Mutating an antibody Fv against galactosyldiacylglycerol synthase

The target was galactosyldiacylglycerol synthase from a Gemmatimonadota bacterium.

Target sequence, possibly one domain of the protein: MIELSDKNTNQPLGTIDDGELRFLVNELEEESETDRDYYVNADTIDMLEADGAPVSLITLFRRILGSQAEEGLEIKWRRV

Starting Fv, numbered sequentially along each chain: VH: EVQLVESGGGLVQPGGSLRLSCAASGFTFSDYHMVWVRQAPGKGLEWVAFITQNLDATYYADTMKGRFTISRDNSKNTLYLQMNSLRAEDTAVYYCTRFSLGKLIFEVWGQGTLVTVSS VL: DIQMTQSPSSLSASVGDRVTITCSASSSIAIVYWYQQKPGKSPKPWIYRTSYLESGVPSRFSGSGSGTDFTLTISSLQPEDFATYYCQHNSSTTFTFGQGTKVEIK

Computed backbone of the complex, before any changes:
């Protein structure tokens, strides 16, 4: 189980499964080493959706961003 | 070294067709979204087309009116732009660029290939 | 449909000058991106997410702004900074550039 949190506030944001994490890592990690921090905004989400992201991942991210959708958030993950 | 090399430009008459290629090297091509951007002589940059890394979706600037088709062949590490029904206003240098989803920026650019549409 | 308008279209400045380029959006947006292009060369990514410098960009460059007005500033212009600078906005899977600002030596 993978826990997401806000990098700046440490607020918990929700959980994702291993398949969702693999998709996210494949799309966002352009250098091979795991940097567990990602910037995500509305454009990021739309592009992930356009490339076939799981609906549950997209739904979660749209809920996480809410009114901050355009400015985005820095999100970190860890296994629990 | 990361490199993008465009080819296929040249002189073509109005109404003609060209297919541009962009050869990628020094990175895993299939892991990246790719983009075509053009620049008319003495003018600014204009986005042309976008294709996702998994070949699921293609997107175009409105001004292309379905005349252009972006595609890729991951087995050949090559991006393509098929241009049909060419017009004088399509005269430009065409750049291939690699998109960074993490930064949302066009991070790597080729040298460009010149397309001239003239009678 | 967001339009991006850069001001000025061109400017002349001396080495050591402080230079400010503006990029205005037709409606409120959150972030912009900047590219540098030298004559006869391909564009280079320069500033992302309004204010973050790309690797290798000198610290004399800065970006700021919000809403409809964004700026790129060069605190002390150097000979290698003479180029055209473009701002850009994303909207989902579409991309819009400003028309460019050419910085020339006086």
């Amino acid at each position: 189980m993978i826990e997401l949190s806000d990098k700046n506030t440490n607020q918990p944001l929700g959980t994702i499964d291993d398949g969702e994490l693999r998709f996210l890592v494949n799309e966002l990690e352009e250098e091979s080493e795991t940097d567990r921090d990602y910037y995500v905004n509305a454009d990021t989400i739309d592009m992930l959706e356009a490339d076939g992201a799981p609906v549950s991942l997209i739904t979660l991210f749209r809920r996480i961003l809410g009114s901050q959708a355009e400015e985005g958030l820095e999100i970190k993950w860890r296994r629990v | 070294e990361v490199q993008l090399v465009e080819s296929g430009g040249g002189l073509v008459q109005p109404g003609g067709s060209l297919r541009l290629s962009c050869a990628a090297s020094g990175f895993t091509f299939s892991d990246y979204h790719m983009v075509w951007v053009r620049q008319a002589p003495g003018k600014g940059l204009e986005w042309v087309a976008f294709i996702t890394q998994n070949l699921d979706a293609t997107y175009y600037a409105d001004t292309m009116k379905g005349r252009f088709t972006i595609s890729r062949d991951n087995s050949k590490n090559t991006l393509y732009l098929q241009m049909n029904s060419l017009r004088a206003e399509d005269t430009a240098v065409y750049y291939c660029t690699r998109f960074s989803l993490g930064k949302l920026i066009f991070e790597v650019w080729g040298q460009g290939t010149l397309v001239t549409v003239s009678s | 449909d967001i339009q991006m308008t850069q001001s000025p279209s061109s400017l002349s400045a001396s080495v050591g000058d402080r230079v400010t380029i503006t990029c205005s959006a037709s409606s409120s947006i959150a972030i912009v991106y900047w590219y540098q292009q030298k004559p006869g060369k391909s564009p280079k990514p320069w500033i992302y997410r309004t204010s973050y410098l790309e690797s290798g960009v000198p610290s004399r460059f800065s970006g700021s702004g919000s809403g409809t007005d964004f700026t790129l500033t060069i605190s002390s212009l150097q000979p290698e900074d003479f180029a055209t600078y473009y701002c850009q906005h994303n909207s989902s899977t579409t991309f819009t550039f400003g028309q460019g600002t050419k910085v020339e030596i006086k």

Nothing was measured in a laboratory: all structures and outcomes were computed predictions.

In round 1, heavy-chain L101V with light-chain N90D greatly weakened the predicted association relative to the starting design. Heavy-chain L101 had nestled among target E27, L28, T44, M47 and L48, while light-chain N90 only grazed target D43. The variant could not be placed reliably. The shorter valine may have underfilled a largely hydrophobic pocket, but neither mutation was tested alone.

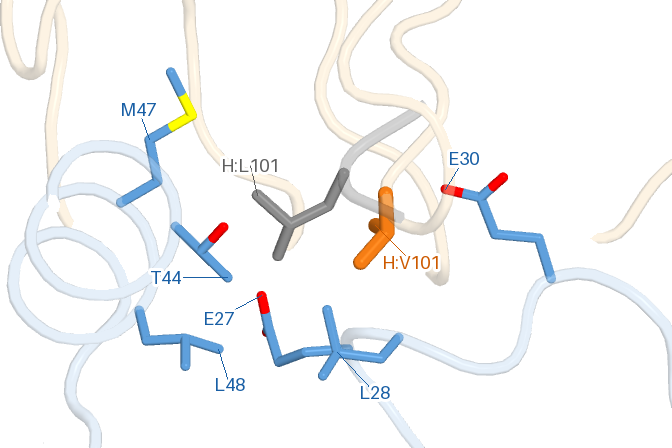
Heavy-chain L101V on the earlier pose, with the old side chain gray, the new one orange and target E27, L28, E30, T44, M47 and L48 blue. The close-ups each come from a single predicted structure, whose polar contacts are dashed; the text goes by what most predictions agree on, which may be fewer bonds.

In round 2, the light-chain S91G variant was predicted to perform far worse than the working design, still the starting Fv. The serine had only brushed target D43, so lost contact hardly explained why no dependable binding mode emerged. Glycine may have made CDR-L3 too flexible.

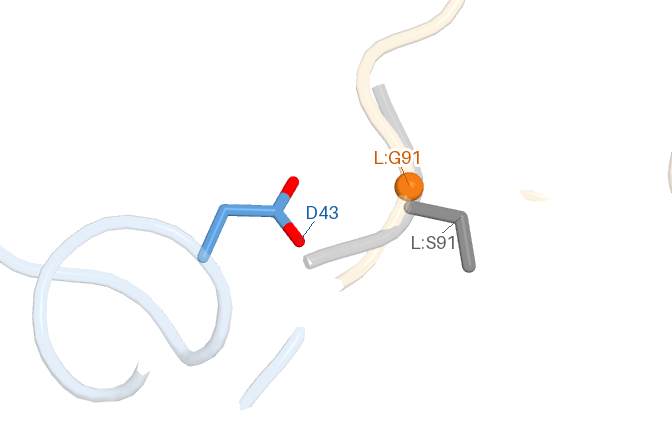
Light-chain S91G on the earlier pose, with target D43.

In round 3, heavy-chain Y59G was predicted to hurt binding severely. The tyrosine had rested against target A50, and without it the placement of the Fv became uncertain. Removing the ring probably cost both that nonpolar contact and support for CDR-H2.

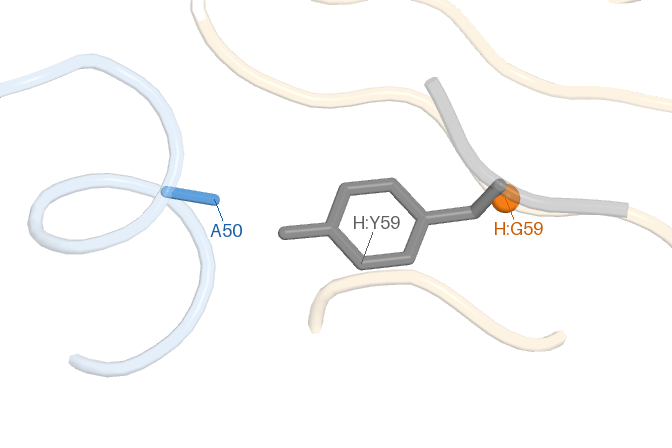
Heavy-chain Y59G on the earlier pose, with target A50.

The round 4 binder, with light-chain R49N, was expected to bind far less avidly than the working design. The arginine had lain against target Y39 and formed a salt bridge with target E74. The new contacts were unresolved, but short, neutral asparagine seemed unable to fill either role.

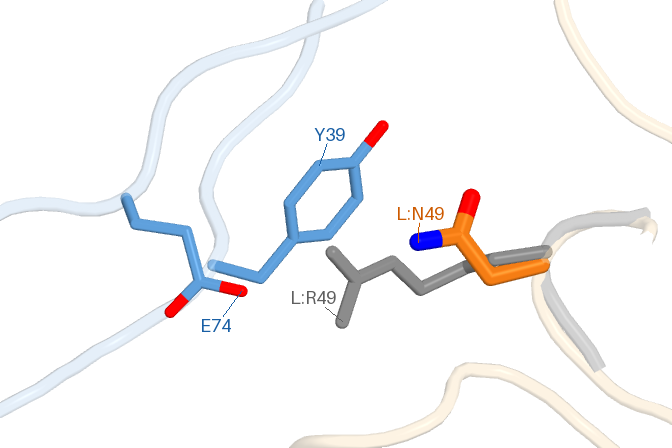
Light-chain R49N on the earlier pose, with target Y39 and E74.

Once heavy-chain G102M was introduced in round 5, the modelled interaction weakened sharply. This CDR-H3 glycine had skimmed target L28, E30 and Y39, and the variant gave no trustworthy complex. The loop may have lacked room for a side chain or needed a backbone shape that favors glycine.

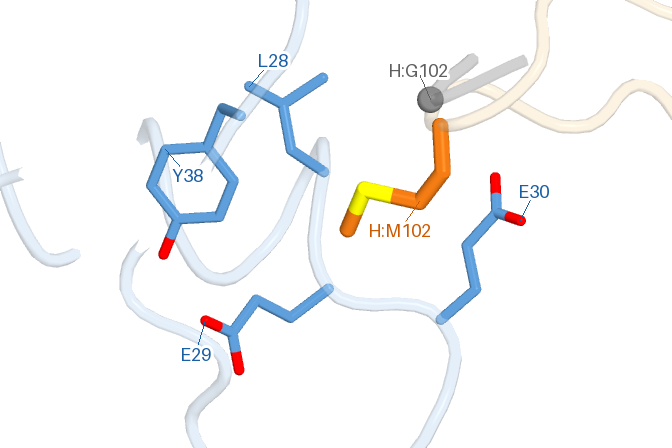
Heavy-chain G102M on the earlier pose, with target L28, E29, E30 and Y38.

In round 6, the model suggested that heavy-chain L101R with light-chain S91G greatly hindered recognition. No clear arrangement emerged. A charged arginine seemed ill suited to the leucine's pocket among target L28, M47 and L48, but light-chain S91G had been very damaging alone, so the arginine's share was unknown.

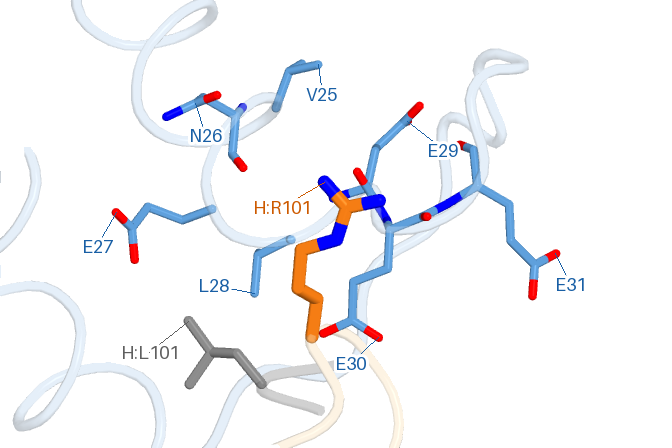
Heavy-chain L101R on the earlier pose, with target V25 through E31.

In round 7, heavy-chain T52Y greatly weakened the computed association. The threonine had touched target A50 and D51 and hydrogen-bonded to the latter. Tyrosine also reached target M47 but lost that bond. Heavy-chain H33 and N54 each lost a contact with target D51, and heavy-chain Q53 lost its packing against target E27. The bulky ring apparently disrupted a polar network that the small threonine fitted.

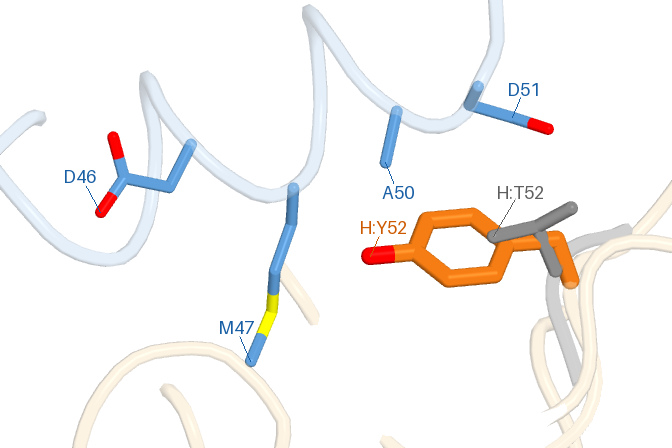
Heavy-chain T52Y, with target D46, M47, A50 and D51.

In round 8, the heavy-chain L55H variant performed far worse than the working design in the prediction. The leucine had made only glancing contact with target D51, and the variant could not be positioned with confidence. The contacts did not explain so large a loss.

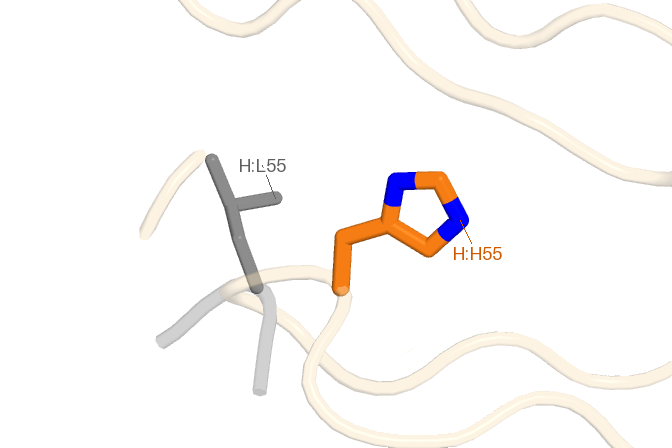
Heavy-chain L55H, with no target residue close enough to be drawn.

In round 9, heavy-chain A57L was roughly neutral for predicted binding. Leucine settled against target A50, which alanine had scarcely reached, but heavy-chain Y59 lost its own contact with that residue. One contact seemed to replace another, and the mutation was not kept.

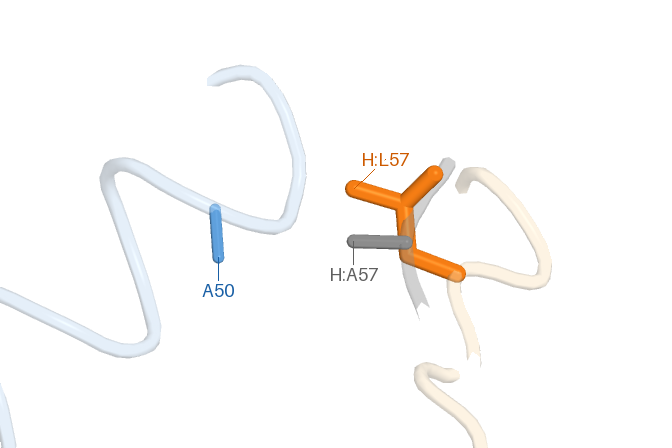
Heavy-chain A57L, with target A50.

The round 10 binder, with light-chain A30R, was expected to bind much less avidly than the working design. The alanine had sat against target E70 and E71. Although arginine complemented their charge, no reliable complex appeared, perhaps because the site had room only for a small side chain.

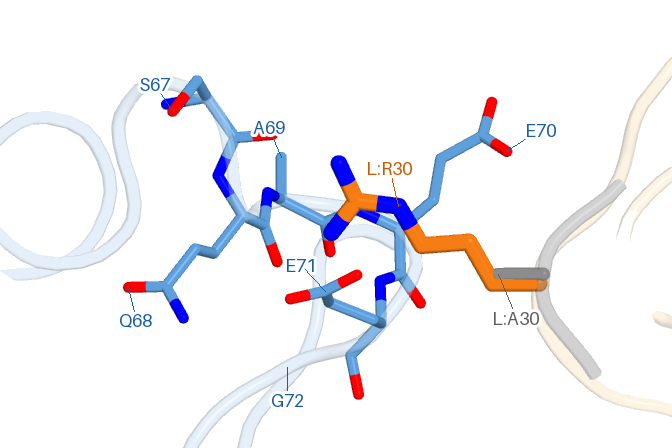
Light-chain A30R on the earlier pose, with target S67 through G72.

Once heavy-chain N54R and light-chain F95E were introduced in round 11, the predicted interaction weakened greatly. The arginine reached target F23 and kept the backbone hydrogen bond to target D51, but lost asparagine's other bond to it. The glutamate made no lasting contact where phenylalanine had covered target M47. Heavy-chain H33, F99 and L101 also lost packing against target D51, M47 and E27, respectively. Placing a charge beside the methionine was a plausible cause, though the two effects could not be separated.

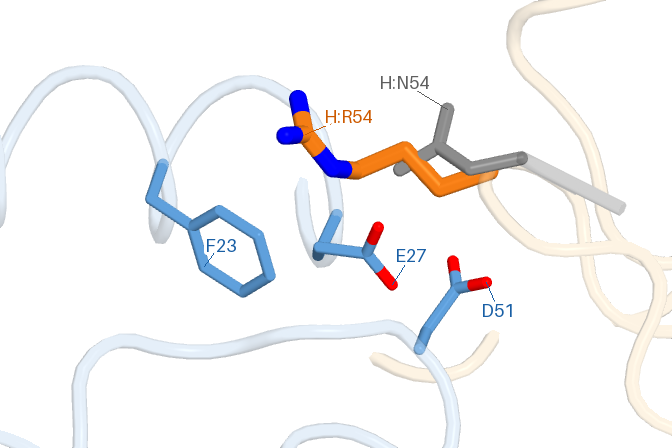
Heavy-chain N54R, with target F23, E27 and D51.

In round 12, the model suggested that heavy-chain N54D strongly hindered recognition. The asparagine had hydrogen-bonded to target D51, and the variant's contacts could not be assigned. Aspartate is similar in size, but it lacks the amide donor and was probably repelled by target D51 and E27.

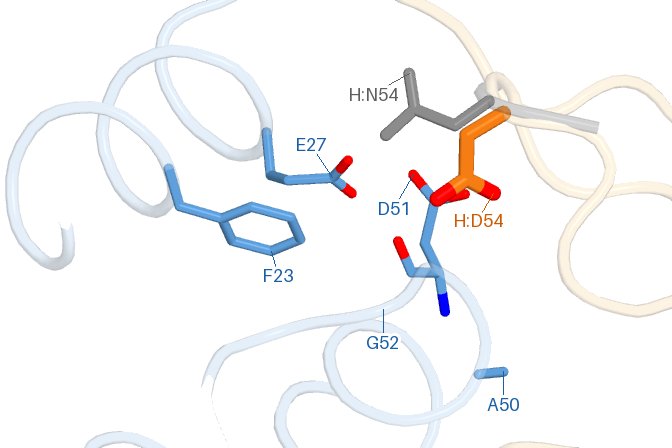
Heavy-chain N54D on the earlier pose, with target F23, E27, A50, D51 and G52.

In round 13, light-chain S92N strengthened the predicted association and entered the working design. Asparagine kept the backbone hydrogen bond to target D43 but gave up serine's contacts with target D46. Light-chain N90 gained a hydrogen bond to target D43, while heavy-chain L101 lost its packing against target E27. The new bond may have helped, but these mixed changes did not clearly explain the gain.

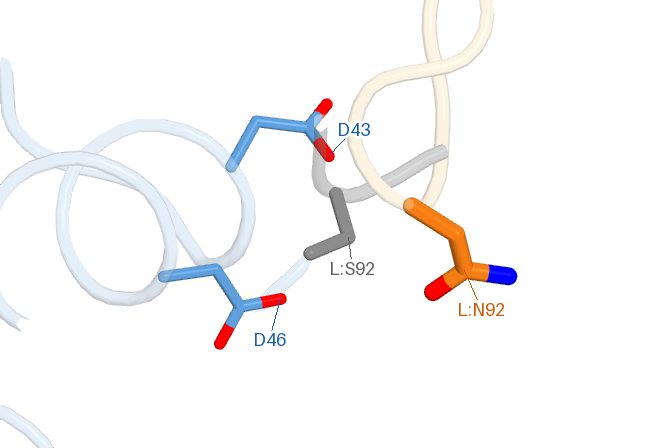
Light-chain S92N, with target D43 and D46.

The round 14 binder, with heavy-chain N54I, was expected to bind more avidly than the working design and replaced it. The asparagine had by then been hydrogen-bonding to target E27. Isoleucine gave that up, kept the packing and backbone hydrogen bond with target D51, and leaned against target F23. Heavy-chain Q53 also gained hydrogen bonds to target N26 and D51. A branched hydrophobic side chain apparently suited the nearby aromatic ring, and the backbone bond needed no polar side chain.

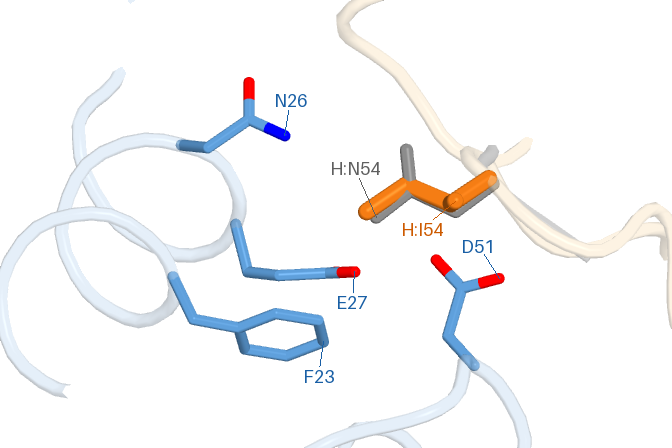
Heavy-chain N54I, with target F23, N26, E27 and D51.

Once heavy-chain Q53Y/G102E was introduced in round 15, the modelled interaction weakened drastically, and the pair was dropped. The glutamine had hydrogen-bonded to target N26 and D51, and the glycine had lain near target E30. No credible placement was found. Lost bonds, charge repulsion or the intolerance of a side chain suggested by heavy-chain G102M could each have contributed.

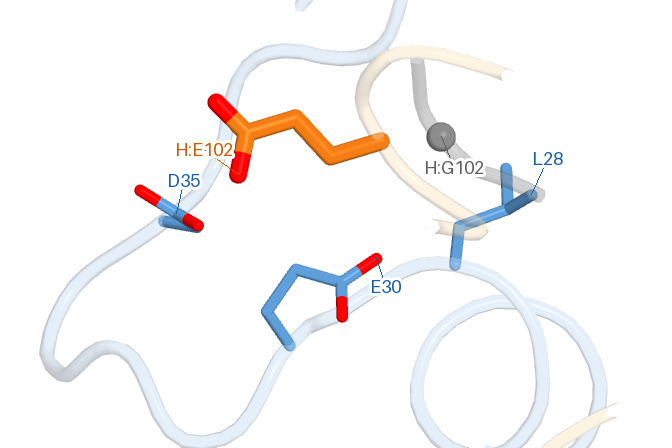
Heavy-chain G102E on the earlier pose, with target L28, E30 and D35.

In round 16, the model suggested that heavy-chain F50Y with light-chain N92S enhanced recognition, and both were kept. Tyrosine pressed against target M47, which phenylalanine had only grazed, and the restored serine regained its hydrogen bond and packing with target D46. Light-chain T93 also gained contact with target M47, while heavy-chain L104 lost contact with target D43. Closer enclosure of the methionine may have helped, but neither mutation could be credited alone.

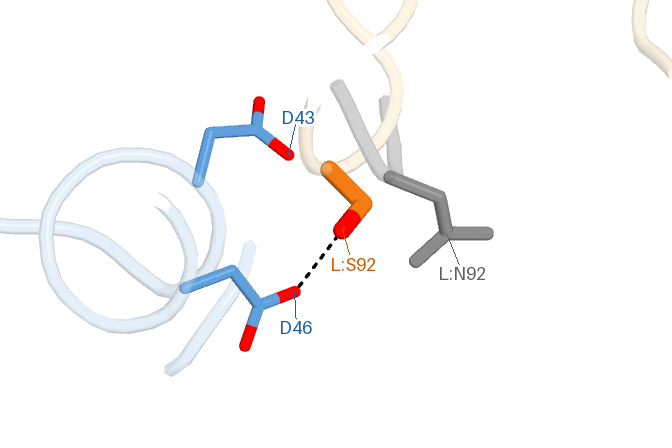
Light-chain N92S, with target D43 and D46.

That variant was the best overall and was predicted to be far better than the start. With the light chain restored, it differed only by heavy-chain F50Y/N54I.

Final design: VH: EVQLVESGGGLVQPGGSLRLSCAASGFTFSDYHMVWVRQAPGKGLEWVAYITQILDATYYADTMKGRFTISRDNSKNTLYLQMNSLRAEDTAVYYCTRFSLGKLIFEVWGQGTLVTVSS VL: DIQMTQSPSSLSASVGDRVTITCSASSSIAIVYWYQQKPGKSPKPWIYRTSYLESGVPSRFSGSGSGTDFTLTISSLQPEDFATYYCQHNSSTTFTFGQGTKVEIK

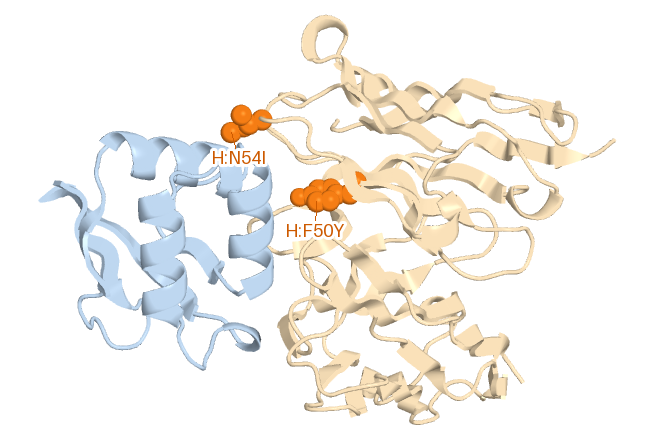
The final complex, with the target pale blue, the binder pale orange and the heavy-chain F50Y/N54I side chains as orange spheres.

The predictions favored a hydrophobic center, with heavy-chain L101 among target L28, M47 and L48, and heavy-chain Y50, F99 and L104 joining light-chain T93 and F95 around target M47. In CDR-H2 they favored hydrophobic heavy-chain I54 against target F23, aromatic heavy-chain Y59 against target A50, and small heavy-chain T52 hydrogen-bonding to target D51 alongside the loop's backbone. Other polar contacts joined heavy-chain H33 and Q53 to target E27 and N26, respectively, and light-chain S92 to target D43 and D46, though asparagine also served at that position. Positive charge fitted where it formed salt bridges, from light-chain R49 to target E74 and from heavy-chain R98 to target E30.

The predictions disfavored an acid at heavy-chain position 54, added bulk at heavy-chain T52 and G102 or light-chain A30, histidine in place of heavy-chain L55, and glycine in place of heavy-chain Y59 or light-chain S91.